# Shaping a nanobody against a Mut7-C RNase domain protein

This site asks a binder to cover greasy side chains while accommodating the charges among them. On the Mut7-C RNase domain-containing protein from Nitrosopumilus sp., leucine, isoleucine and proline share a largely strand-built surface with glutamates and an arginine, and loops offer further polar groups. Nobody measured binding here: every structure and outcome comes from a computational prediction.

Target sequence: MHLMTQTQLAGSGGYVTADITDEQKKKADLGVGKLFLMPLGKIDESKISNYFCKQCNSEFSEAPKLKIENPNEELGQGMTLLVIGQYQCTKCNSVIGEYREFSKKE

Starting nanobody (VHH): QVKLEESGGGSVQTGGSLRLTCAASGRTSTIYQIGWFRQAPGKEREFVSGIIWSGGGTGYADSVKGRFTISRDNAKNTVDLQMNSLKPEDTAIYYCAADALGFWSTSPENYFYWGQGTQVTVSS

The two are predicted to dock like this:
């Protein structure tokens, strides 16, 4: 049984505070620079308590808005970009942080 | 896919200025970061400046800080590199490139889309 820990997850435009498991925290720590959600993917909205928007210079006690795209874009070297998820400020629509999902062929 | 096209290169004297533009077209929503790189003859391609496509950050190589400014025009899908106080050592082919991996990088191998390059020549 795994406990959840409230963690600030930094993105390019702010941070999101969410309750995540130890396994999720370990995944986030393996990413390049602890980028917001690159290794984690989507966070359950019910686990997000607040976010900070750098553009507004303000913290909001709610989850940011999530916009999802499915580009299915071949990037080269057998890699395809499947999903882009962007967490956006509910006030100004600036991107707080984002995650991406890929597939790779051999 | 994403296509990138550089413009604005040319020849100037030491102390002069140039403005490079990178025009992005295609599925630009896949772009995470635009970077400018340069390559002088006999040297490896090096990072010059970068900007997060969606907003939120810029970065510069130490050799150009204070002289170069990167900016993005949301309406035109362009990224500009204003180069001031140019020196002969800035002479190179300048490339704009796009990263879709979702993290900040100054490493050329992490950029999947490249323009054809534009020559910048700074004479004494």
């Amino acid at each position: 049984m795994h406990l959840m820990t409230q963690t600030q997850l930094a993105g390019s435009g702010g941070y999101v505070t969410a309750d995540i498991t130890d396994e999720q925290k370990k995944k986030a720590d393996l990413g390049v620079g602890k980028l917001f959600l690159m290794p984690l993917g989507k966070i359950d909205e019910s686990k997000i308590s607040n976010y900070f928007c750098k553009q507004c210079n303000s913290e909001f006690s709610e989850a940011p808005k999530l916009k999802i795209e499915n580009p299915n874009e071949e990037l080269g070297q057998g890699m395809t970009l499947l999903v882009i998820g962007q967490y956006q400020c509910t006030k100004c629509n600036s991107v707080i942080g984002e995650y991406r999902e890929f597939s790779k062929k051999e | 896919q994403v296509k990138l096209e550089e413009s604005g290169g040319g020849s100037v004297q030491t102390g002069g200025s140039l403005r490079l533009t990178c025009a992005a077209s295609g599925r630009t929503s896949t772009i995470y970061q635009i970077g400018w790189f340069r390559q002088a003859p006999g040297k490896e391609r090096e990072f010059v400046s970068g900007i997060i496509w969606s907003g939120g950050g810029t970065g510069y190589a130490d050799s150009v800080k204070g002289r170069f400014t990167i900016s993005r025009d949301n309406a035109k899908n362009t990224v500009d590199l204003q180069m001031n106080s140019l020196k002969p050592e800035d002479t190179a082919i300048y490339y704009c490139a796009a990263d879709a991996l979702g993290f900040w990088s100054t490493s050329p191998e992490n950029y999947f889309y490249w323009g054809q390059g534009t020559q910048v020549t700074v004479s004494s």

Numbering runs sequentially along each chain, without an antibody scheme. Target residues are always called out as such; all others belong to the binder. Each candidate is built on the incumbent, the best design so far, and compared with it.

## Candidate 1

With Y to V at position 32 and G to Y at position 102, predicted affinity is lower than the incumbent's. Y32 in CDR1 lies against target E98 and R100, while G102 in CDR3 grazes target M38 and R100. The candidate has no reliable pose, so losing one ring and adding the other are both possible causes.

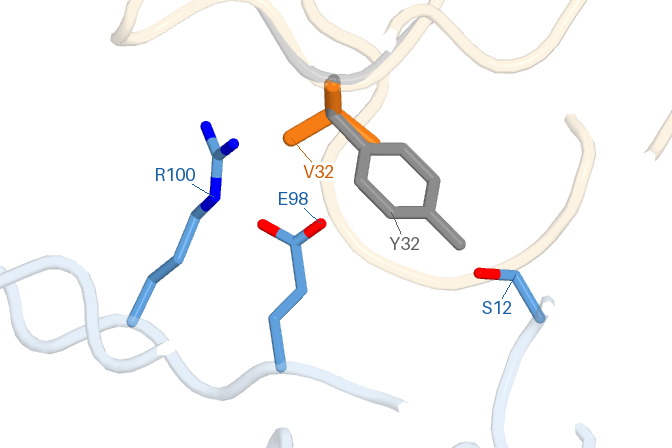
Y to V at position 32, overlaid on the earlier pose near target S12, E98 and R100, with old side chains gray, new ones orange and target residues blue. Throughout, dashed lines are the polar contacts of just the one model drawn; the discussion ignores those that don't recur across predictions.

## Candidate 2

Changing R to E at position 27 and I to L at position 52 is a probable impairment. R27 in CDR1 rests on target P71, and I52 in CDR2 brushes target S12. No dependable pose emerges, though a new negative charge near target E73 could be repelled.

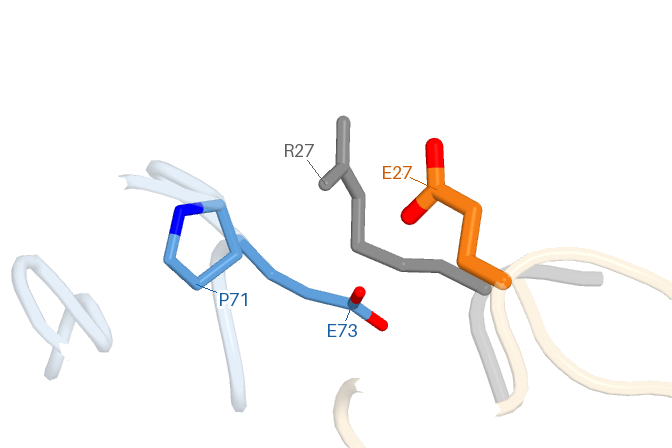
R to E at position 27, with target P71 and E73.

## Candidate 3

Should G to N at position 56 be adopted, the target is expected to be held about equally tightly. This CDR2 glycine skims target S12. Asparagine also reaches target G13, K54 and Q55, but apparently too lightly to matter. The incumbent stays.

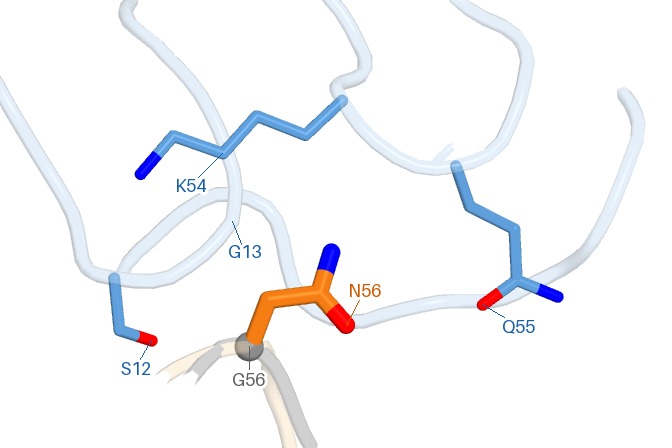
G to N at position 56, with target S12, G13, K54 and Q55.

## Candidate 4

The candidate with Q to M at position 33 and G to S at position 55 is modelled to bind about as strongly as the incumbent. Neither residue at 33 in CDR1 steadily meets the target. Serine firms up CDR2's faint contact with target S12 without evident benefit, and neither change is kept.

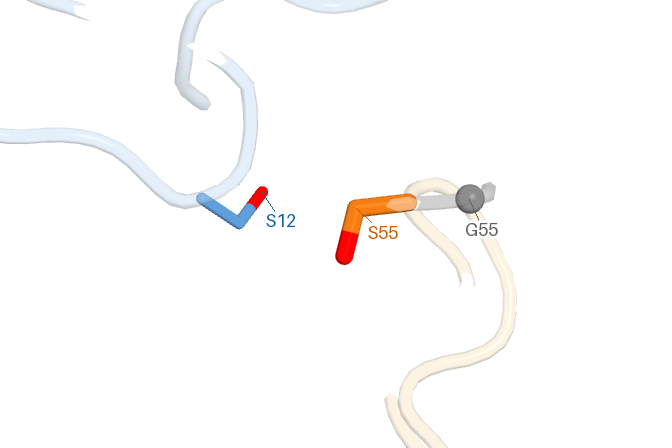
G to S at position 55, with target S12.

## Candidate 5

For Y to I at position 32, S to P at position 54 and F to G at position 112, computed affinity is lower. The original residues lie against target E98 and R100, target V95, and target L75 and M79, respectively. All three CDRs are disturbed and the pose becomes uncertain, so no single change can be blamed.

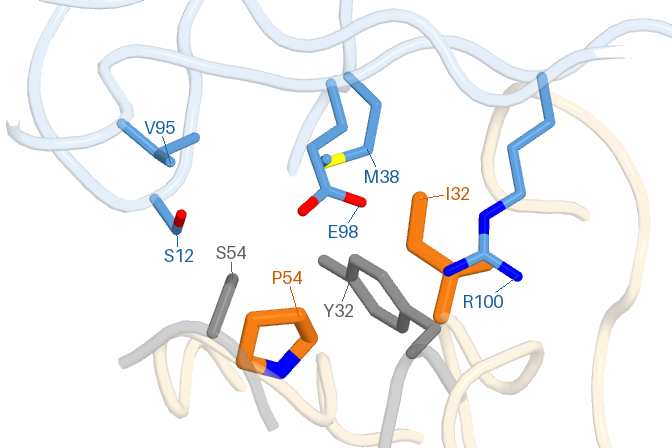
Y to I at position 32 and S to P at position 54, with target S12, M38, V95, E98 and R100.

## Candidate 6

F to P at position 103 probably impairs binding. The CDR3 phenylalanine sits against target V32, and the candidate cannot be placed reliably. Proline removes the ring and restricts the backbone, either of which could unsettle the loop.

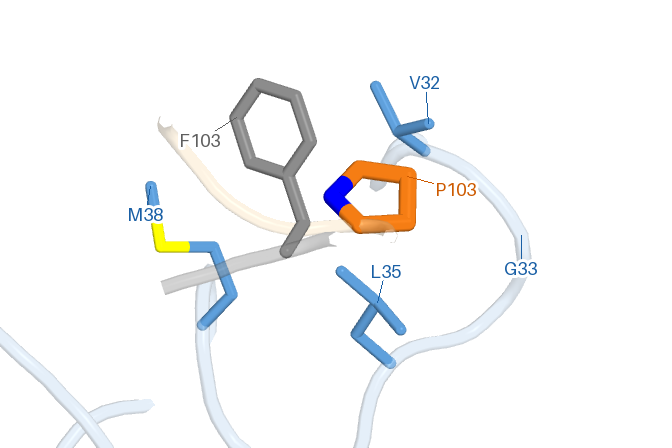
F to P at position 103, overlaid on the earlier pose near target V32, G33, L35 and M38.

## Candidate 7

With R to W at position 27, T to N at position 30 and Y to E at position 32, the predicted hold is much weaker. T30 in CDR1 nestles among target P71, E73 and L81, and its backbone hydrogen-bonds to target R100. No credible pose remains. Asparagine may be too polar there, and E32 would bring an acid near target E98.

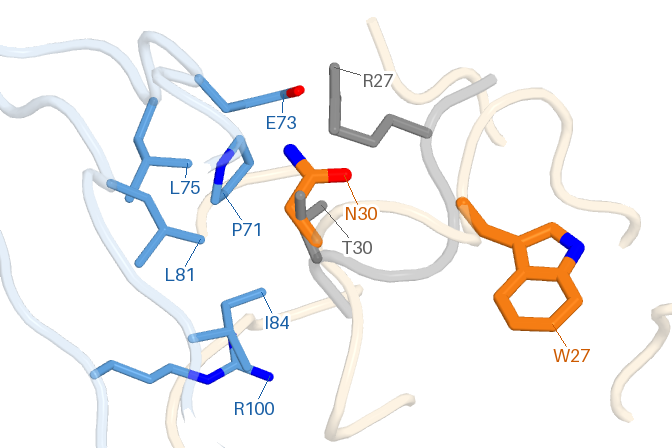
T to N at position 30 and R to W at position 27, overlaid on the earlier pose near target P71, E73, L75, L81, I84 and R100.

## Candidate 8

Carrying S to P at position 29, G to P at position 102 and F to G at position 103, this candidate is predicted to bind less strongly. It gives up the CDR1 serine that hydrogen-bonds to target E69 and the ring on target V32. Its pose is unresolved, and the prolines may also distort their loops.

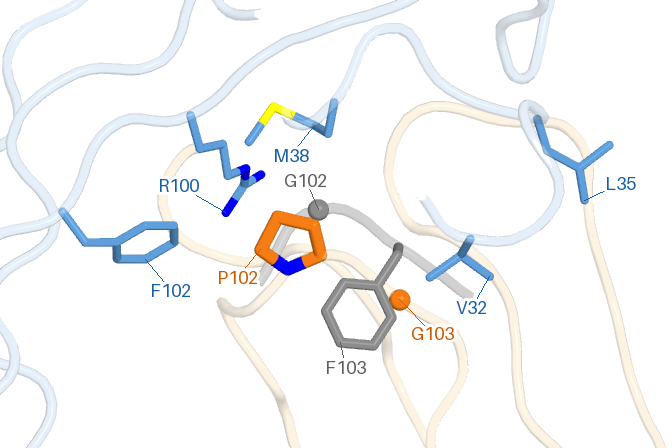
G to P at position 102 and F to G at position 103, with target V32, L35, M38, R100 and F102.

## Candidate 9

After T to Y at position 30, G to S at position 56 and Y to Q at position 113, modelled affinity is lower. Y113 in CDR3 hydrogen-bonds to target E73 and leans on target L75. Glutamine may fall short of that role, or tyrosine may overfill the space at 30. Without a trustworthy pose, the cause stays open.

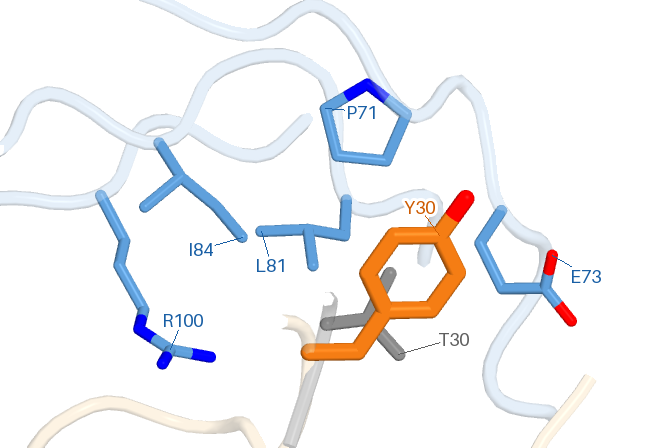
T to Y at position 30, with target P71, E73, L81, I84 and R100.

## Candidate 10

T to I at position 30 is a probable improvement. Isoleucine retains the contacts with target P71, E73 and L81 and the backbone bond to target R100, and also reaches target I84. It branches like threonine but is longer and wholly nonpolar, which plausibly suits this greasy patch. The candidate becomes the incumbent.

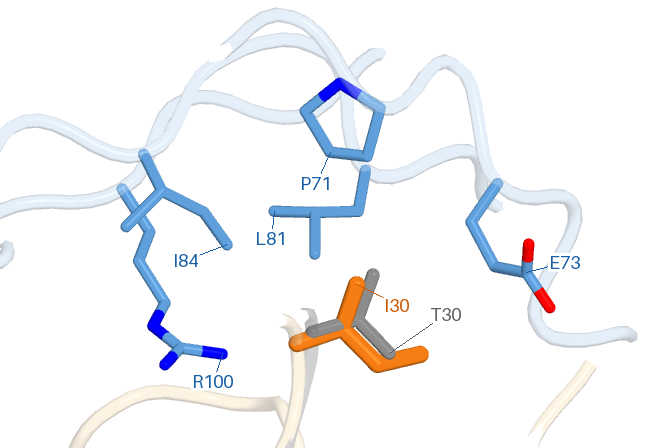
T to I at position 30, with target P71, E73, L81, I84 and R100.

## Candidate 11

Adopting A to V at position 100, N to D at position 110 and F to K at position 112 is expected to hold the target more tightly. In CDR3, V100 keeps alanine's contact with target L75 and backbone bond to target R100. K112 lies on target L75 as phenylalanine did, and adds a hydrogen bond to its backbone. D110 grazes target K34, where asparagine made no lasting contact, and I52 settles onto target S12. Lysine's greasy stem and polar tip may help, but the credit is shared. All three changes carry forward.

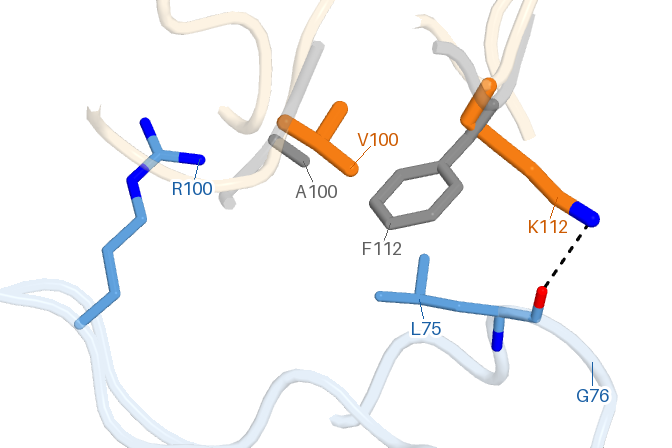
A to V at position 100 and F to K at position 112, with target L75, G76 and R100.

## Candidate 12

With G to T at position 55 and F to I at position 103, the candidate is computed to bind less strongly than the incumbent. T55 hydrogen-bonds to target S12 and presses on target S12, G13 and V95, while S54 gains a bond to target E98. Position 103 merely trades a faint touch on target K34 for one on target G33. These contacts do not explain the loss.

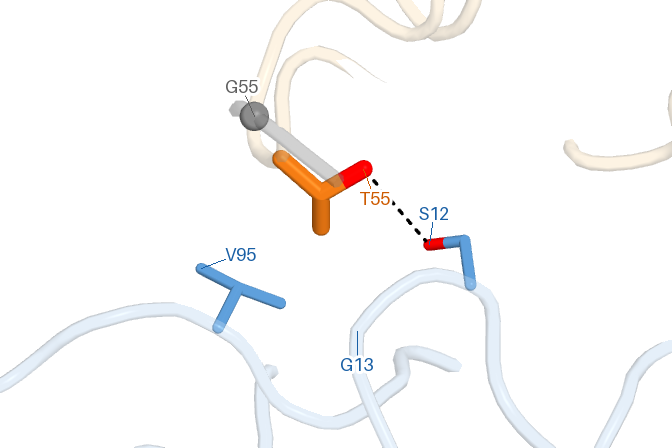
G to T at position 55, with target S12, G13 and V95.

## Candidate 13

For Y to I at position 32 and Y to E at position 113, predicted affinity is far lower. In the incumbent, Y32 rests on target E98 and Y113 hydrogen-bonds to target E73. The candidate finds no convincing pose. Replacing a hydrogen-bond donor with an acid beside target E73 may compound the loss of the ring at 32.

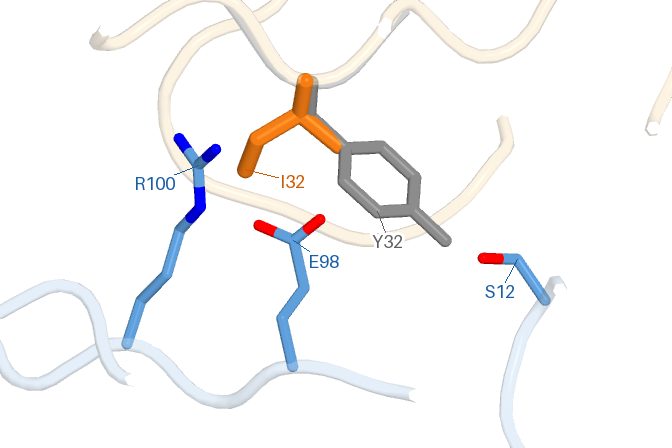
Y to I at position 32, overlaid on the earlier pose near target S12, E98 and R100.

## Candidate 14

I to A at position 30 with D to H at position 110 is probably a large impairment. Alanine keeps the backbone bond to target R100 but leaves target P71, E73, L81 and I84, and H110 drops the light touch on target K34. R27 exchanges its bonds to target P71 and E73 for a salt bridge to target E69. I52 comes off target S12, while S54 gains bonds to target S12 and E98. The emptied patch at 30 is the likeliest cause.

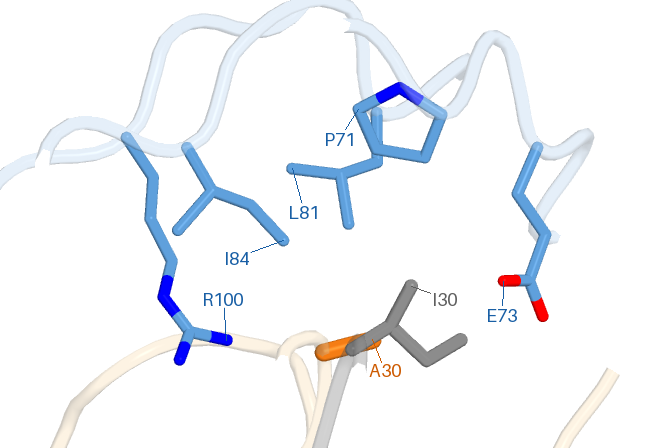
I to A at position 30, with target P71, E73, L81, I84 and R100.

## Candidate 15

Should L to V at position 101 be adopted, the predicted grip is weaker. This CDR3 leucine sits against target L35, whereas valine only brushes target M38, R100 and F102. The shorter side chain seems to lack reach, and a new bond from S54 to target E98 does not compensate.

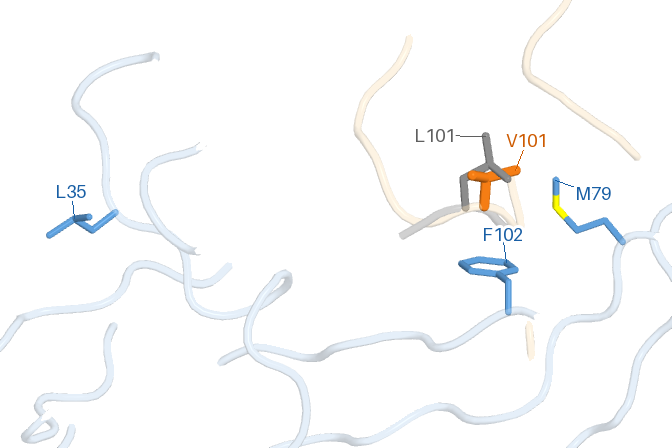
L to V at position 101, with target L35, M79 and F102.

## Candidate 16

The candidate with I to W at position 31 and K to M at position 112 is modelled to bind far less strongly. In CDR1, a slight contact with target R100 becomes a backbone hydrogen bond. M112 still lies on target L75 but loses the bond to its backbone, and framework Q1 loses its backbone bond to target E73. The missing amine and tryptophan's bulk could each contribute.

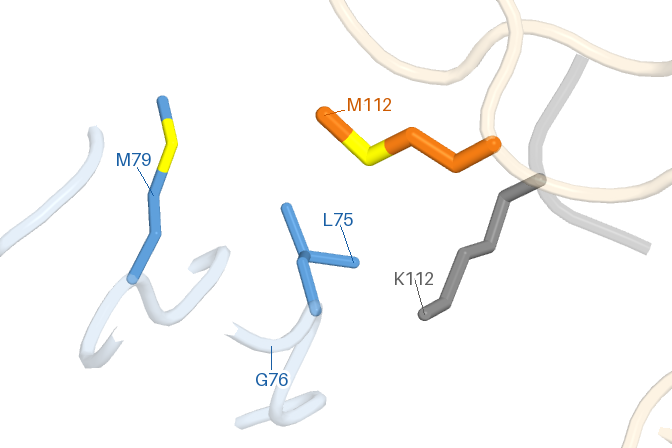
K to M at position 112, with target L75, G76 and M79.

## Candidate 17

With I to Y at position 52 and S to G at position 54, computed affinity is higher. Y52 lies on target S12, as isoleucine did. Where serine rested against target V95, glycine forms a backbone-to-backbone hydrogen bond with it, perhaps because CDR2 can approach more closely. Neither change is tested alone, and both enter the incumbent.

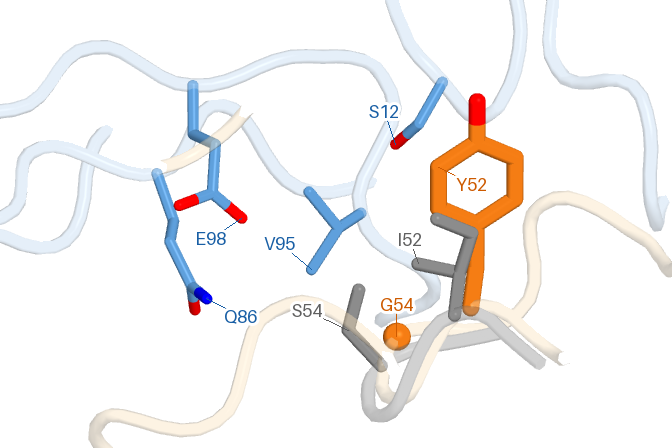
S to G at position 54 and I to Y at position 52, with target S12, Q86, V95 and E98.

## Candidate 18

Combining S to A at position 29, G to W at position 54 and G to S at position 56 is a probable impairment. A29 loses the hydrogen bond to target E69 and only skims target I84. W54 covers target Q86 and V95 but forfeits the backbone bond. Position 56 swaps its backbone bond to target K54 for one to target S12, while still lying against target K54. The added packing apparently fails to repay the lost bonds.

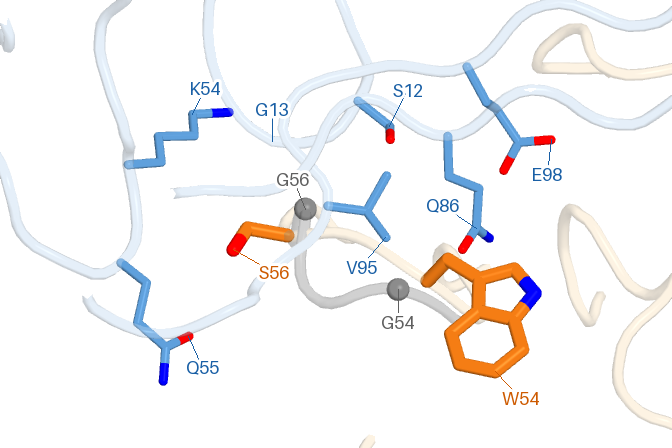
G to S at position 56 and G to W at position 54, with target S12, G13, K54, Q55, Q86, V95 and E98.

## Candidate 19

With Y to W at position 52, G to A at position 55 and G to A at position 102, the target is expected to be held much more weakly. Y52 rests on target S12, G55 grazes target Q55, and G102 grazes target M38 and R100. Every change adds bulk, so crowding is conceivable, but no reliable pose is available to show it.

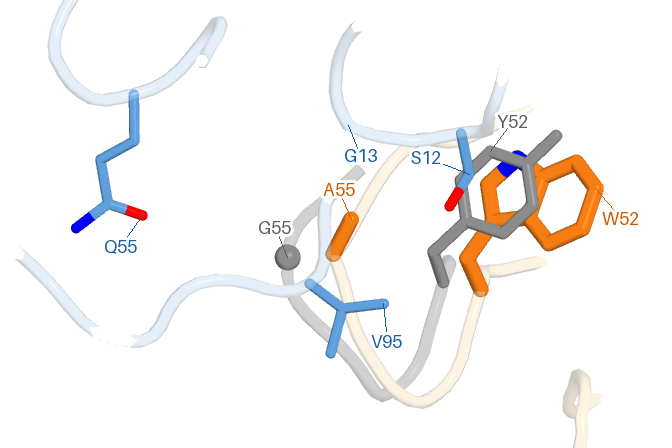
Y to W at position 52 and G to A at position 55, with target S12, G13, Q55 and V95.

## The best design

Candidate 17 is the best overall, carrying I30, Y52, G54, V100, D110 and K112. It is predicted to bind far better than the starting nanobody, with moderate confidence in the modelled interface.

Final sequence: QVKLEESGGGSVQTGGSLRLTCAASGRTSIIYQIGWFRQAPGKEREFVSGIYWGGGGTGYADSVKGRFTISRDNAKNTVDLQMNSLKPEDTAIYYCAADVLGFWSTSPEDYKYWGQGTQVTVSS

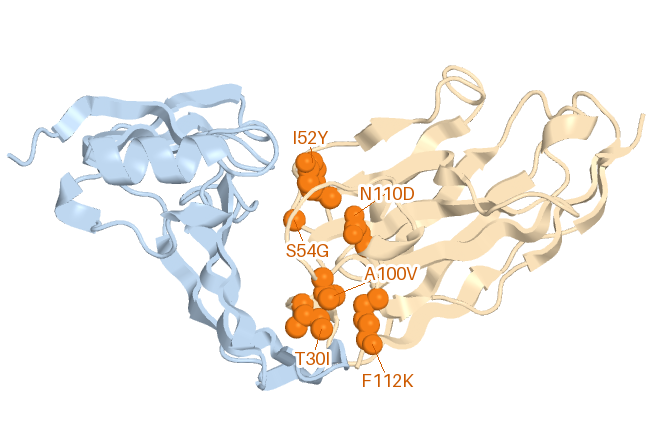
The whole final complex, with the target pale blue, the binder pale orange and side chains that differ from the start as orange spheres.

## What this target wants

The predictions favor a medium-sized, branched hydrophobe at position 30, against target P71, E73, L81 and I84. Isoleucine there is the only gain traced to a single change. Around it, they favor partners for the target's acids: R27 and Y113 for target E73, and S29 for target E69. Y32 covers target E98 and R100, and every candidate replacing it fares worse, though always alongside other changes.

In CDR3, the favored arrangement puts V100 and K112 on target L75, with lysine also bonding to its backbone. The backbones of I30 and V100 both engage target R100. Leucine is preferred to valine at 101, and no candidate replacing G102 or F103 does as well as its incumbent. In CDR2, the predictions favor Y52 on target S12 together with G54, whose backbone meets that of target V95.

They argue against acids facing the target's glutamates, prolines in the contacting loops, and shortening the hydrophobes at 30 and 101. Extra contacts at 55 and 56 bring no predicted gain, so touching more of the target is not enough by itself.